Mutating a minibinder against an archaeal DnaJ

The target is the molecular chaperone DnaJ from Archaea, possibly a single domain of it.

Target sequence: MPTVKIKGFEVSVEPVKDSAHRRSVQFTNKIIEVLGKIGISVDDIEIEEEPSPMRKAPASARWYAEGTHCFYSYSRATKYVDNLQVVLKVLETEVNGISKGNKTREEFIDGYREEHDIEQERKDSREMLGLAHDHNDLNTINSAFKKKSLELHPDMPGGDTEKFKQLNKAHKTLRRELE

Starting binder sequence: SEEERRRYFRFFFRVYKEVLAESDDDLTYRSVERKMRKKLRKYMDDPDLRYYFQQYLRFLFGL

This is the structural model for those sequences.
Amino acid sequence: MPTVKIKGFEVSVEPVKDSAHRRSVQFTNKIIEVLGKIGISVDDIEIEEEPSPMRKAPASARWYAEGTHCFYSYSRATKYVDNLQVVLKVLETEVNGISKGNKTREEFIDGYREEHDIEQERKDSREMLGLAHDHNDLNTINSAFKKKSLELHPDMPGGDTEKFKQLNKAHKTLRRELE
Amino acid sequence: SEEERRRYFRFFFRVYKEVLAESDDDLTYRSVERKMRKKLRKYMDDPDLRYYFQQYLRFLFGL
Repeated sequence: MPTVKIKGFEVSVEPVKDSAHRRSVQFTNKIIEVLGKIGISVDDIEIEEEPSPMRKAPASARWYAEGTHCFYSYSRATKYVDNLQVVLKVLETEVNGISKGNKTREEFIDGYREEHDIEQERKDSREMLGLAHDHNDLNTINSAFKKKSLELHPDMPGGDTEKFKQLNKAHKTLRRELE
Repeated sequence: SEEERRRYFRFFFRVYKEVLAESDDDLTYRSVERKMRKKLRKYMDDPDLRYYFQQYLRFLFGL
């Protein structure tokens, strides 16, 4: 069985032969479950959907834990679903290591830290919601999100999928800052 | 199929609008899922609906 060394782990990488879409949904579910075992809420997980069909479509996961934005991506396999399986296996290995006491939760989080211009992201998020850059009232932020989400939802006239996704990300950013 | 996904997503958007109109609290994945599941209870024995509902929540929250 072929393996690759990823983040110091030996990971088995067999190509997925079944329906790629169905398997990618299963792997996404398992990533959420695995991260949930160490207390990471589904609200704090982001898994990129497969982009347009590509020969080497990267798969990645982002999660937010203890004030830290974390990221892992894999792109060495030909298909998105095979790359996503590697992402799952890496995270399974990490979480199992925490469960066995071989690694602390803090060591895991630090090992996957993503560099972030958090102050610019917070500013951009307020702009996306139509709020002043110093606005700090969560109730008003939630109300602005509700109003704009109905306007930008892709099933609405004038809706836009990319703007809707940006709006959701903006809301999460501000909630994390102000909770 | 993509057409099937779109039909379910339109249905779920109608339910999501109801949840937004009724909620004064957090609009987190867990809160929205719980409220939408409540409104969708009579449809939840349909495995296709459960599949596309999970996909819709991932779409809403960038999963």

All structures here are computer models of the target and binder together, and the outcomes are predictions drawn from them, not measurements.

Step 1 makes E18K/R58N/F59M, in the binder's first and third helices. The starting design has no reliably placed complex, so we cannot say what the old residues touch. For this variant, the predicted binding affinity holds about steady. Its placement is just as uncertain, and the starting design remains the running best.

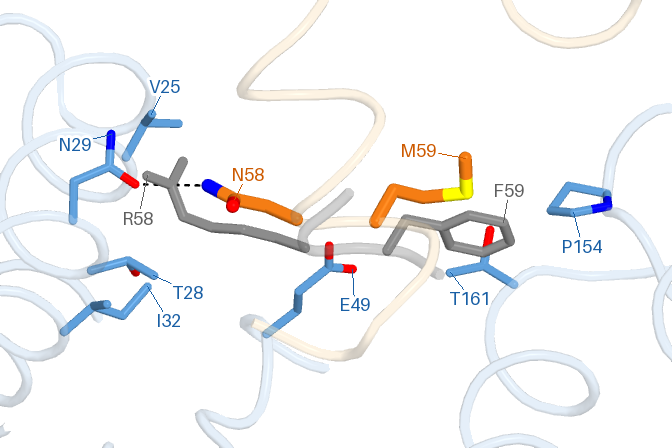
R58N and F59M near the target's Asn29, Ile32 and Pro154, with old side chains in gray, new ones in orange and target residues in blue. Each close-up shows one of several predicted models, with close polar atoms joined by dashes; some don't hold up in repeat predictions, and the text doesn't count them.

Step 2 makes Y16R/L20F/G62T, two mutations in the first helix and one near the end of the third, again at sites with no known partners. The calculations indicate that this set disfavors complex formation. It trades a ring for a charge and enlarges two side chains, but without a trustworthy pose none can be singled out.

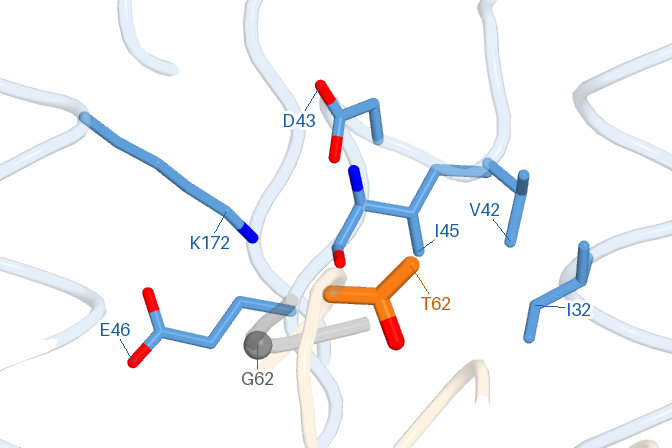
G62T near the target's Ile32, Ile45 and Glu46, with the old binder laid onto the new pose.

Step 3, Y16A/L20Q/R58T, returns to the binder's Tyr16, Leu20 and Arg58, whose contacts are unassigned. The modeled interaction suffers. Losing hydrophobic bulk from the first helix could hurt either the binder's own packing or its interface, and the unsettled model cannot tell these apart.

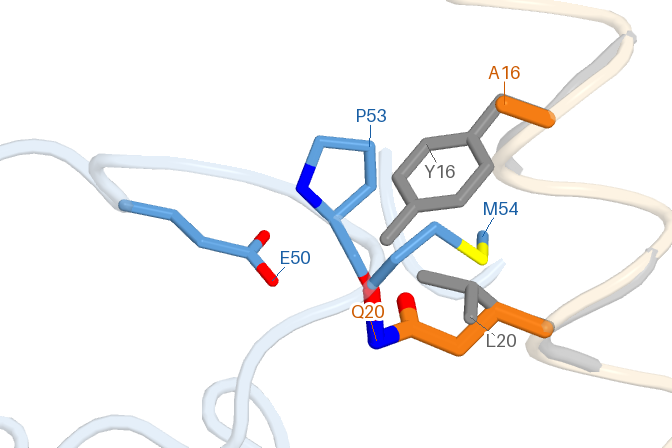
Y16A and L20Q near the target's Glu50, Pro53 and Met54, with the old binder laid onto the new pose.

Step 4, R10E/F13H/L20E, alters three first-helix residues with no established contacts. Predicted affinity declines. The helix becomes more acidic and less hydrophobic at once, and there is no dependable complex to show which change matters.

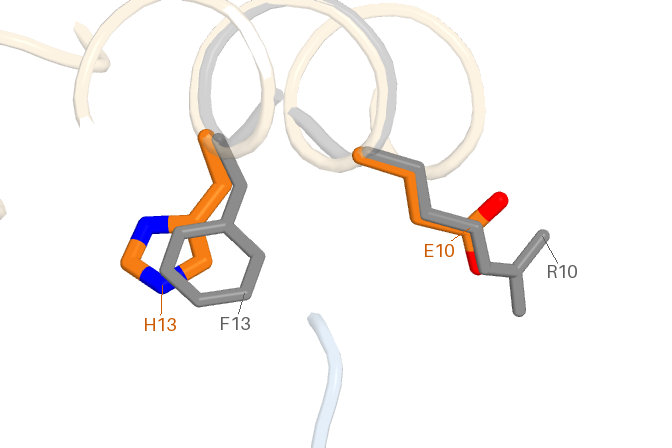
R10E and F13H, with the old binder laid onto the new pose and no target residue close enough to draw.

Step 5, F13N/Q54Y/L63K, reaches the first helix, the third helix and the binder's C-terminal residue, all without known partners. By calculation, these mutations work against complex formation. Two hydrophobic side chains become polar, which may contribute, though the pose stays unresolved.

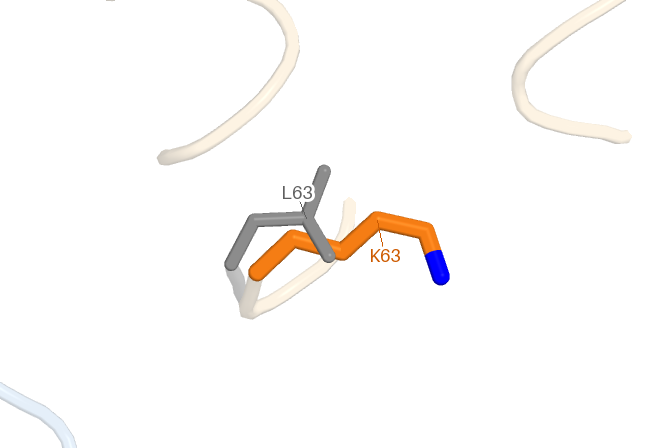
L63K, with the old binder laid onto the new pose and no target residue near enough to show.

Step 6 makes T28S/Q55K. The binder's Thr28 lies in the loop after the first helix and its Gln55 in the third helix, and neither has assignable contacts. The predicted interaction is essentially unaffected. This model can be read, however: Ser28 grazes the target's Asp43 and Arg175, and Lys55 brushes its His21. Such glancing contacts probably add little, and the mutations are not kept.

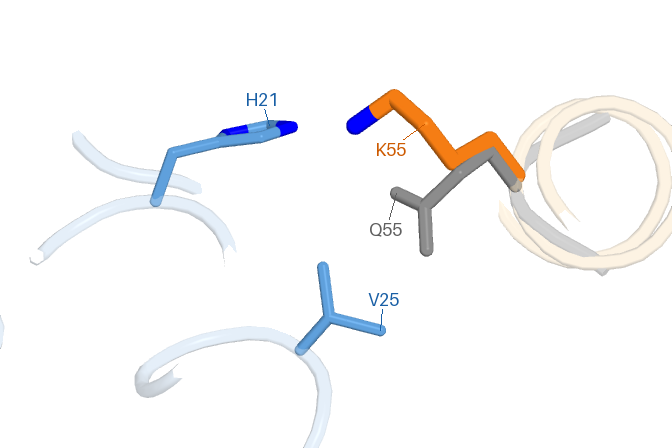
Q55K beside the target's His21 and Val25.

Step 7, F13Y/D26E/F59Y, adds a hydroxyl to two of the starting binder's rings and lengthens an acidic loop residue, all with unknown partners. The computed affinity falls. A hydroxyl can be costly if buried without a hydrogen bond, but the placement is too doubtful to confirm that here.

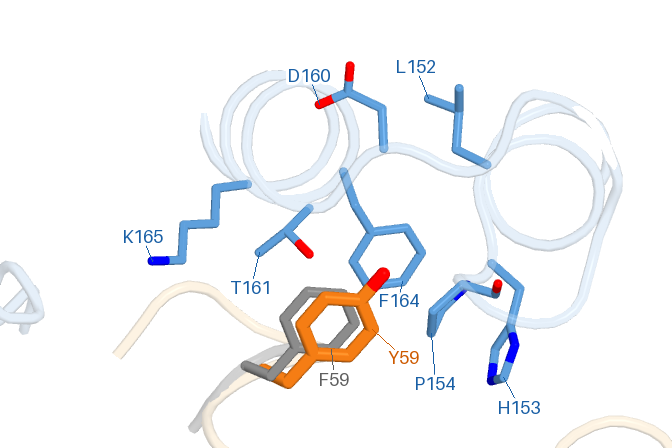
F59Y near the target's His153, Pro154, Phe164 and Lys165.

Step 8, K17W/R30S/R58L, replaces one basic residue in each binder helix, none with defined contacts. The calculations find the combination unfavorable for complex formation. No credible pose emerges to explain it, though we see that adding hydrophobic side chains is not sufficient in itself.

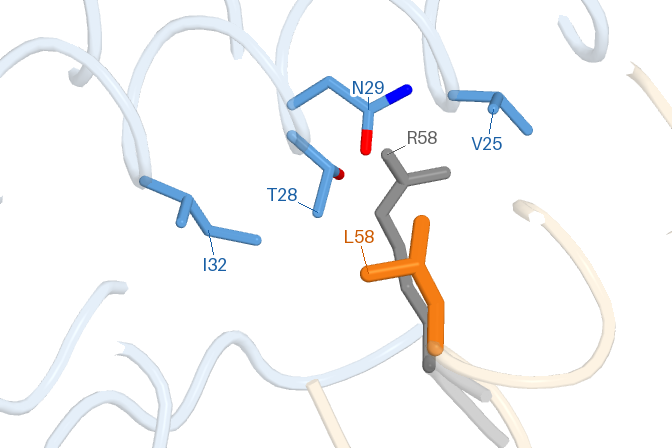
R58L near the target's Val25, Thr28, Asn29 and Ile32.

Step 9, F13S/T28Y/G62W, removes a ring from the first helix and adds rings in the following loop and the third helix, at sites whose partners are undetermined. The interaction is predicted to suffer. Lost packing and new crowding are both possible, and the model settles neither.

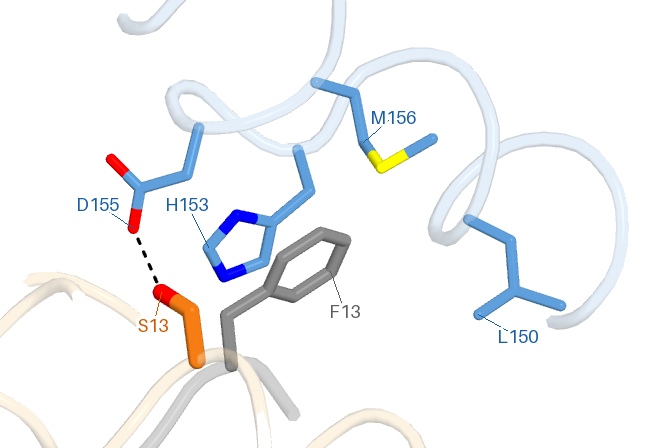
F13S near the target's Leu150, His153, Asp155 and Met156.

Step 10, F9L/F13H, changes two phenylalanines a turn apart in the binder's first helix, also without assigned contacts. Predicted affinity drops, and the pose remains unclear. Every variant lacking Phe13 so far has fared worse, which suggests that this ring matters, although it has never been mutated alone.

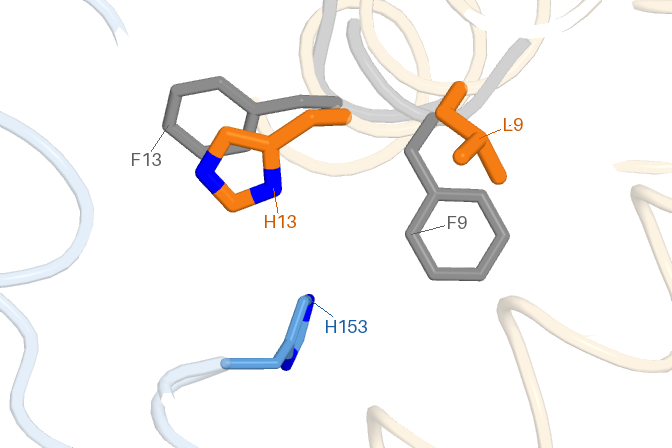
F9L and F13H near the target's His153, with the old binder laid onto the new pose.

Step 11, F13H/F59L/F61Q, replaces one phenylalanine in the first helix and two in the third, with no known partners to consult. The calculations indicate that this disfavors the complex. The result fits a need for large hydrophobic rings, but no reliable contacts support that inference, and the starting design is still the running best.

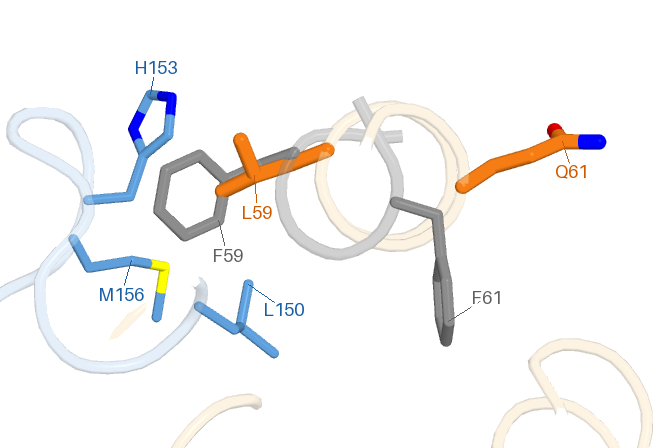
F59L and F61Q, with the target's Leu150, His153 and Met156 drawn and the old binder laid onto the new pose.

Step 12 makes T28N/R58H/F61Y, at one loop position and two third-helix positions that have no defined contacts in the starting design. The predicted interaction benefits greatly, and this variant becomes the running best. The binder now has a credible placement. Its His58 rests against the target's Thr28 and hydrogen bonds to the target's Asn29. Its Tyr61 makes a backbone hydrogen bond with the target's Lys172, while its Asn28 only skims the target's Asp43 and Arg175. Histidine offers a compact ring that can both pack and hydrogen bond, which plausibly suits this partly polar helix surface. Still, the three mutations arrive together, and the gain belongs to the set.

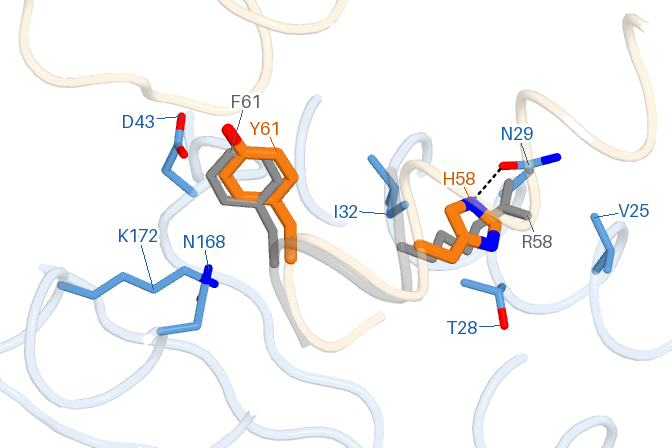
R58H and F61Y near the target's Thr28, Asn29, Ile32 and Lys172.

Step 13 makes N28T/Q55E/H58N. In the running best, the binder's Asn28 has only those light loop contacts, its Gln55 hydrogen bonds to the target's His21 and packs against His21 and Val25, and its His58 engages the target's Thr28 and Asn29. For this variant, predicted affinity declines, so it is set aside. The binder's Glu55 holds on to His21 but loses Val25, and its Asn58 hardly reaches the target helix and loses the hydrogen bond. The binder's Asp26 also gives up a salt bridge to the target's Arg175, and its Leu20 stops packing on the target's Lys146. New packing appears, from the binder's Thr28 onto the target's Asp43, Leu27 onto His171 and Leu63 onto Val42, but apparently does not compensate. The shorter side chain at 58 is one plausible cause among several.

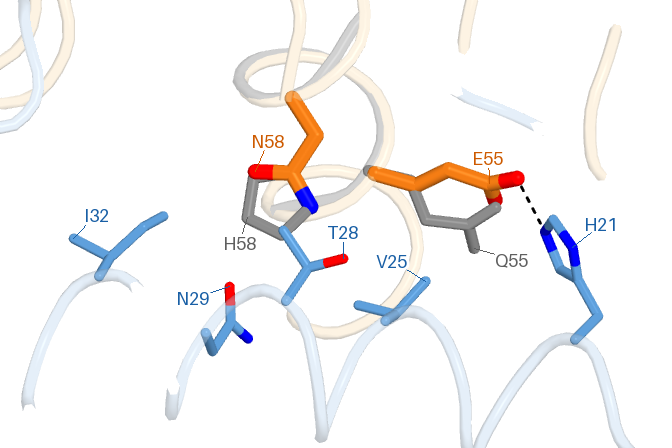
Q55E and H58N near the target's His21, Val25, Thr28 and Asn29.

Step 14 makes Y29F/Y51D. The binder's Tyr29, in the second helix, packs against the target's Val42 and has a backbone hydrogen bond with Asp43. Its Tyr51, in the third helix, lies against the target's Arg22 and Val25. The calculations indicate that this pair strongly disfavors complex formation, and it is dropped. Phe29 preserves the contacts of the tyrosine it replaces, whereas Asp51 has no lasting contact with the target. Position 51 is therefore the likelier cause, though it is not isolated. One might expect aspartate to pair with the target's Arg22, but a short carboxylate cannot replace a broad ring lying over valine and an arginine side chain.

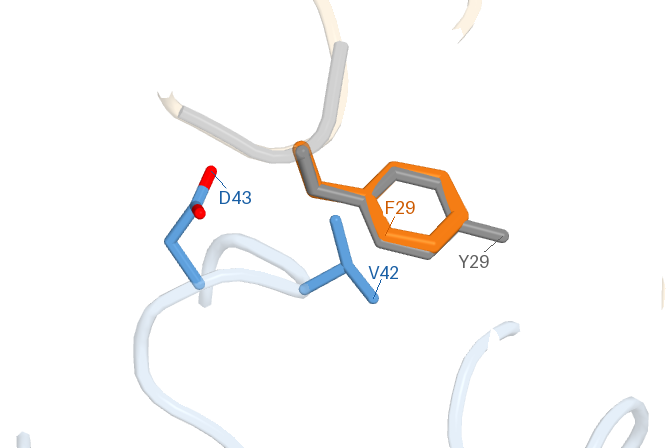
Y29F beside the target's Val42 and Asp43.

Step 15 makes R5Y/G62V. The binder's Arg5, early in the first helix, has no persistent target contact. Its Gly62 forms a hydrogen bond between main chains with the target's Ile47, on a strand. The modeled interaction benefits, and both mutations enter the running best. Val62 keeps that bond and adds packing against the target's Ile32, Ile45, Glu46 and Ile47, while Tyr5 stays off the interface. Nearby, the binder's His58 shifts its packing from the target's Thr28 to Ile32, and its Leu63 meets the target's Glu49. The binder's Gln55 and Phe59 lose packing on the target's His21 and His153, respectively. Valine probably helps by filling a hydrophobic space that glycine leaves empty, although an indirect effect of Tyr5 cannot be excluded. Threonine and tryptophan at 62 appeared in poorer variants, but with other mutations and on the starting design, so they are not clean comparisons.

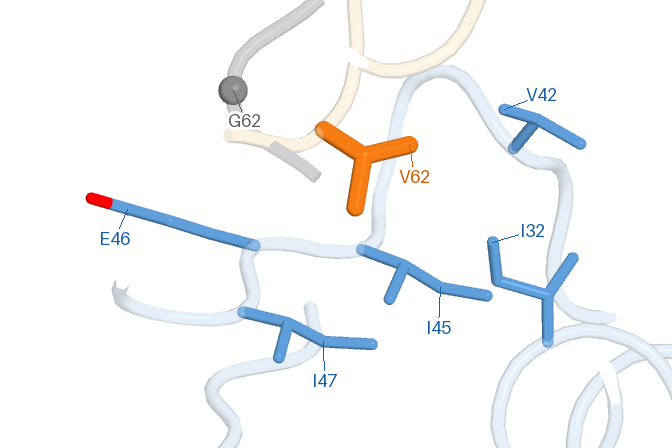
G62V among the target's Ile32, Ile45, Glu46 and Ile47.

Step 16 makes K17Q/H58Y. The binder's Lys17, in the first helix, packs against the target's Leu150, and its His58 hydrogen bonds to the target's Asn29 and rests on Ile32. Predicted affinity declines sharply, and the running best stands. Gln17 still touches Leu150, and Tyr58 keeps a hydrogen bond to Asn29 while packing on the target's Thr28, Asn29 and Ile32. The only contact lost is between the binder's Val62 and the target's Ile45, which hardly explains so large a drop. The bigger ring may nudge the end of the helix out of place, or the missing lysine charge may matter. Touching more residues does not guarantee a better fit.

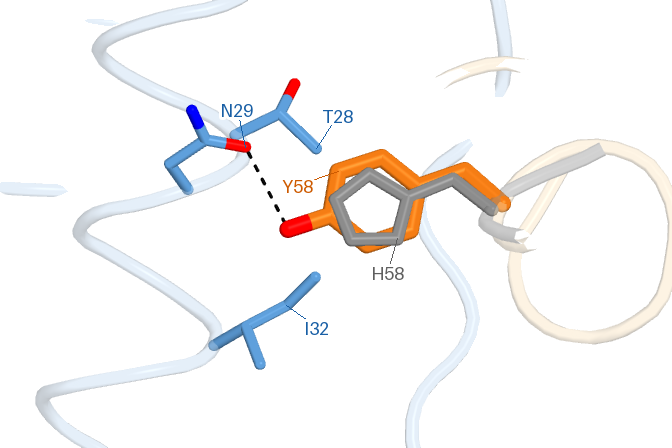
H58Y beside the target's Thr28, Asn29 and Ile32.

Step 17 makes S23Q/D25S/Y61F. The binder's loop residues Ser23 and Asp25 have backbone hydrogen bonds with the target's Lys146 and Asn142, respectively, and its Tyr61 has one with the target's Lys172. The calculations indicate that these mutations favor complex formation, and all three are kept. Gln23 loses steady contact and Ser25 only grazes Asn142, but the binder's Glu22 takes over the backbone bond with Lys146. Phe61, the original residue, retains the bond with Lys172, so the tyrosine hydroxyl from step 12 seems dispensable. The binder's Phe59 gains packing on the target's Lys165, while its Leu20 loses the target's Leu150. The loop may be settling more comfortably, but these exchanges do not clearly account for the gain.

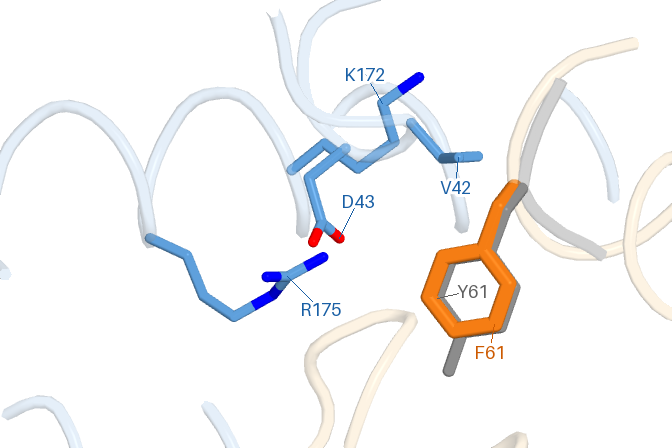
Y61F near the target's Val42, Asp43, Lys172 and Arg175.

This is the best design overall. It differs from the start by R5Y/S23Q/D25S/T28N/R58H/G62V, and is predicted to bind far better, through a confidently modeled interface.

Final binder sequence: SEEEYRRYFRFFFRVYKEVLAEQDSDLNYRSVERKMRKKLRKYMDDPDLRYYFQQYLHFLFVL

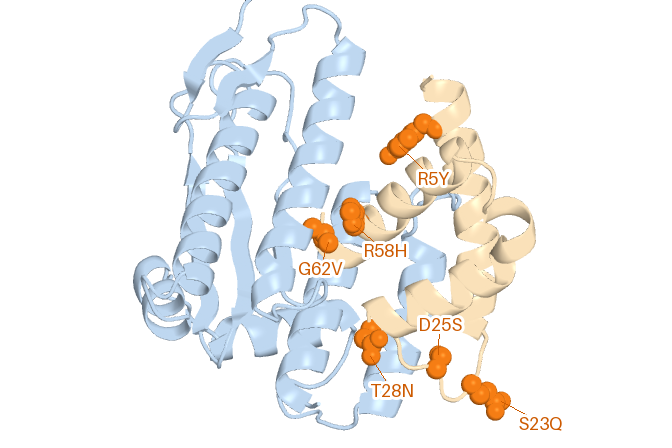
The whole final complex, with the target in pale blue, the binder in pale orange and side chains that differ from the start as orange spheres.

The predictions favor a binder whose third helix carries much of the interface. They favor a compact hydrogen-bonding ring, histidine, at binder position 58, facing the target's Asn29 and Ile32, with the binder's Gln54 also bonding to Asn29. Position 62 suits a small branched hydrophobic side chain, valine, against the target's Ile32, Ile45 and Ile47. Position 51 appears to need an aromatic ring over the target's Val25. The binder's Phe59 and Leu60 pack around the target's Phe164, and its Tyr56 hydrogen bonds to the target's His153.

Elsewhere, the models favor keeping the binder's Phe13 against the target's Leu150, His153, Asp155 and Met156, Lys17 against Leu150, Leu20 against Lys146, and Leu27 against Asn142, Phe145, Lys146 and His171. Backbone hydrogen bonds with the target's Asp43, Ile47, Lys146, Asn168 and Lys172 complete the fit.

The predictions discourage polar replacements for the binder's Phe13, changes to Leu20, aspartate at 51, and asparagine or tyrosine in place of His58. Since each was tried alongside other mutations, these are tendencies. The common thread is to preserve hydrophobic packing and to match side-chain size to the space available.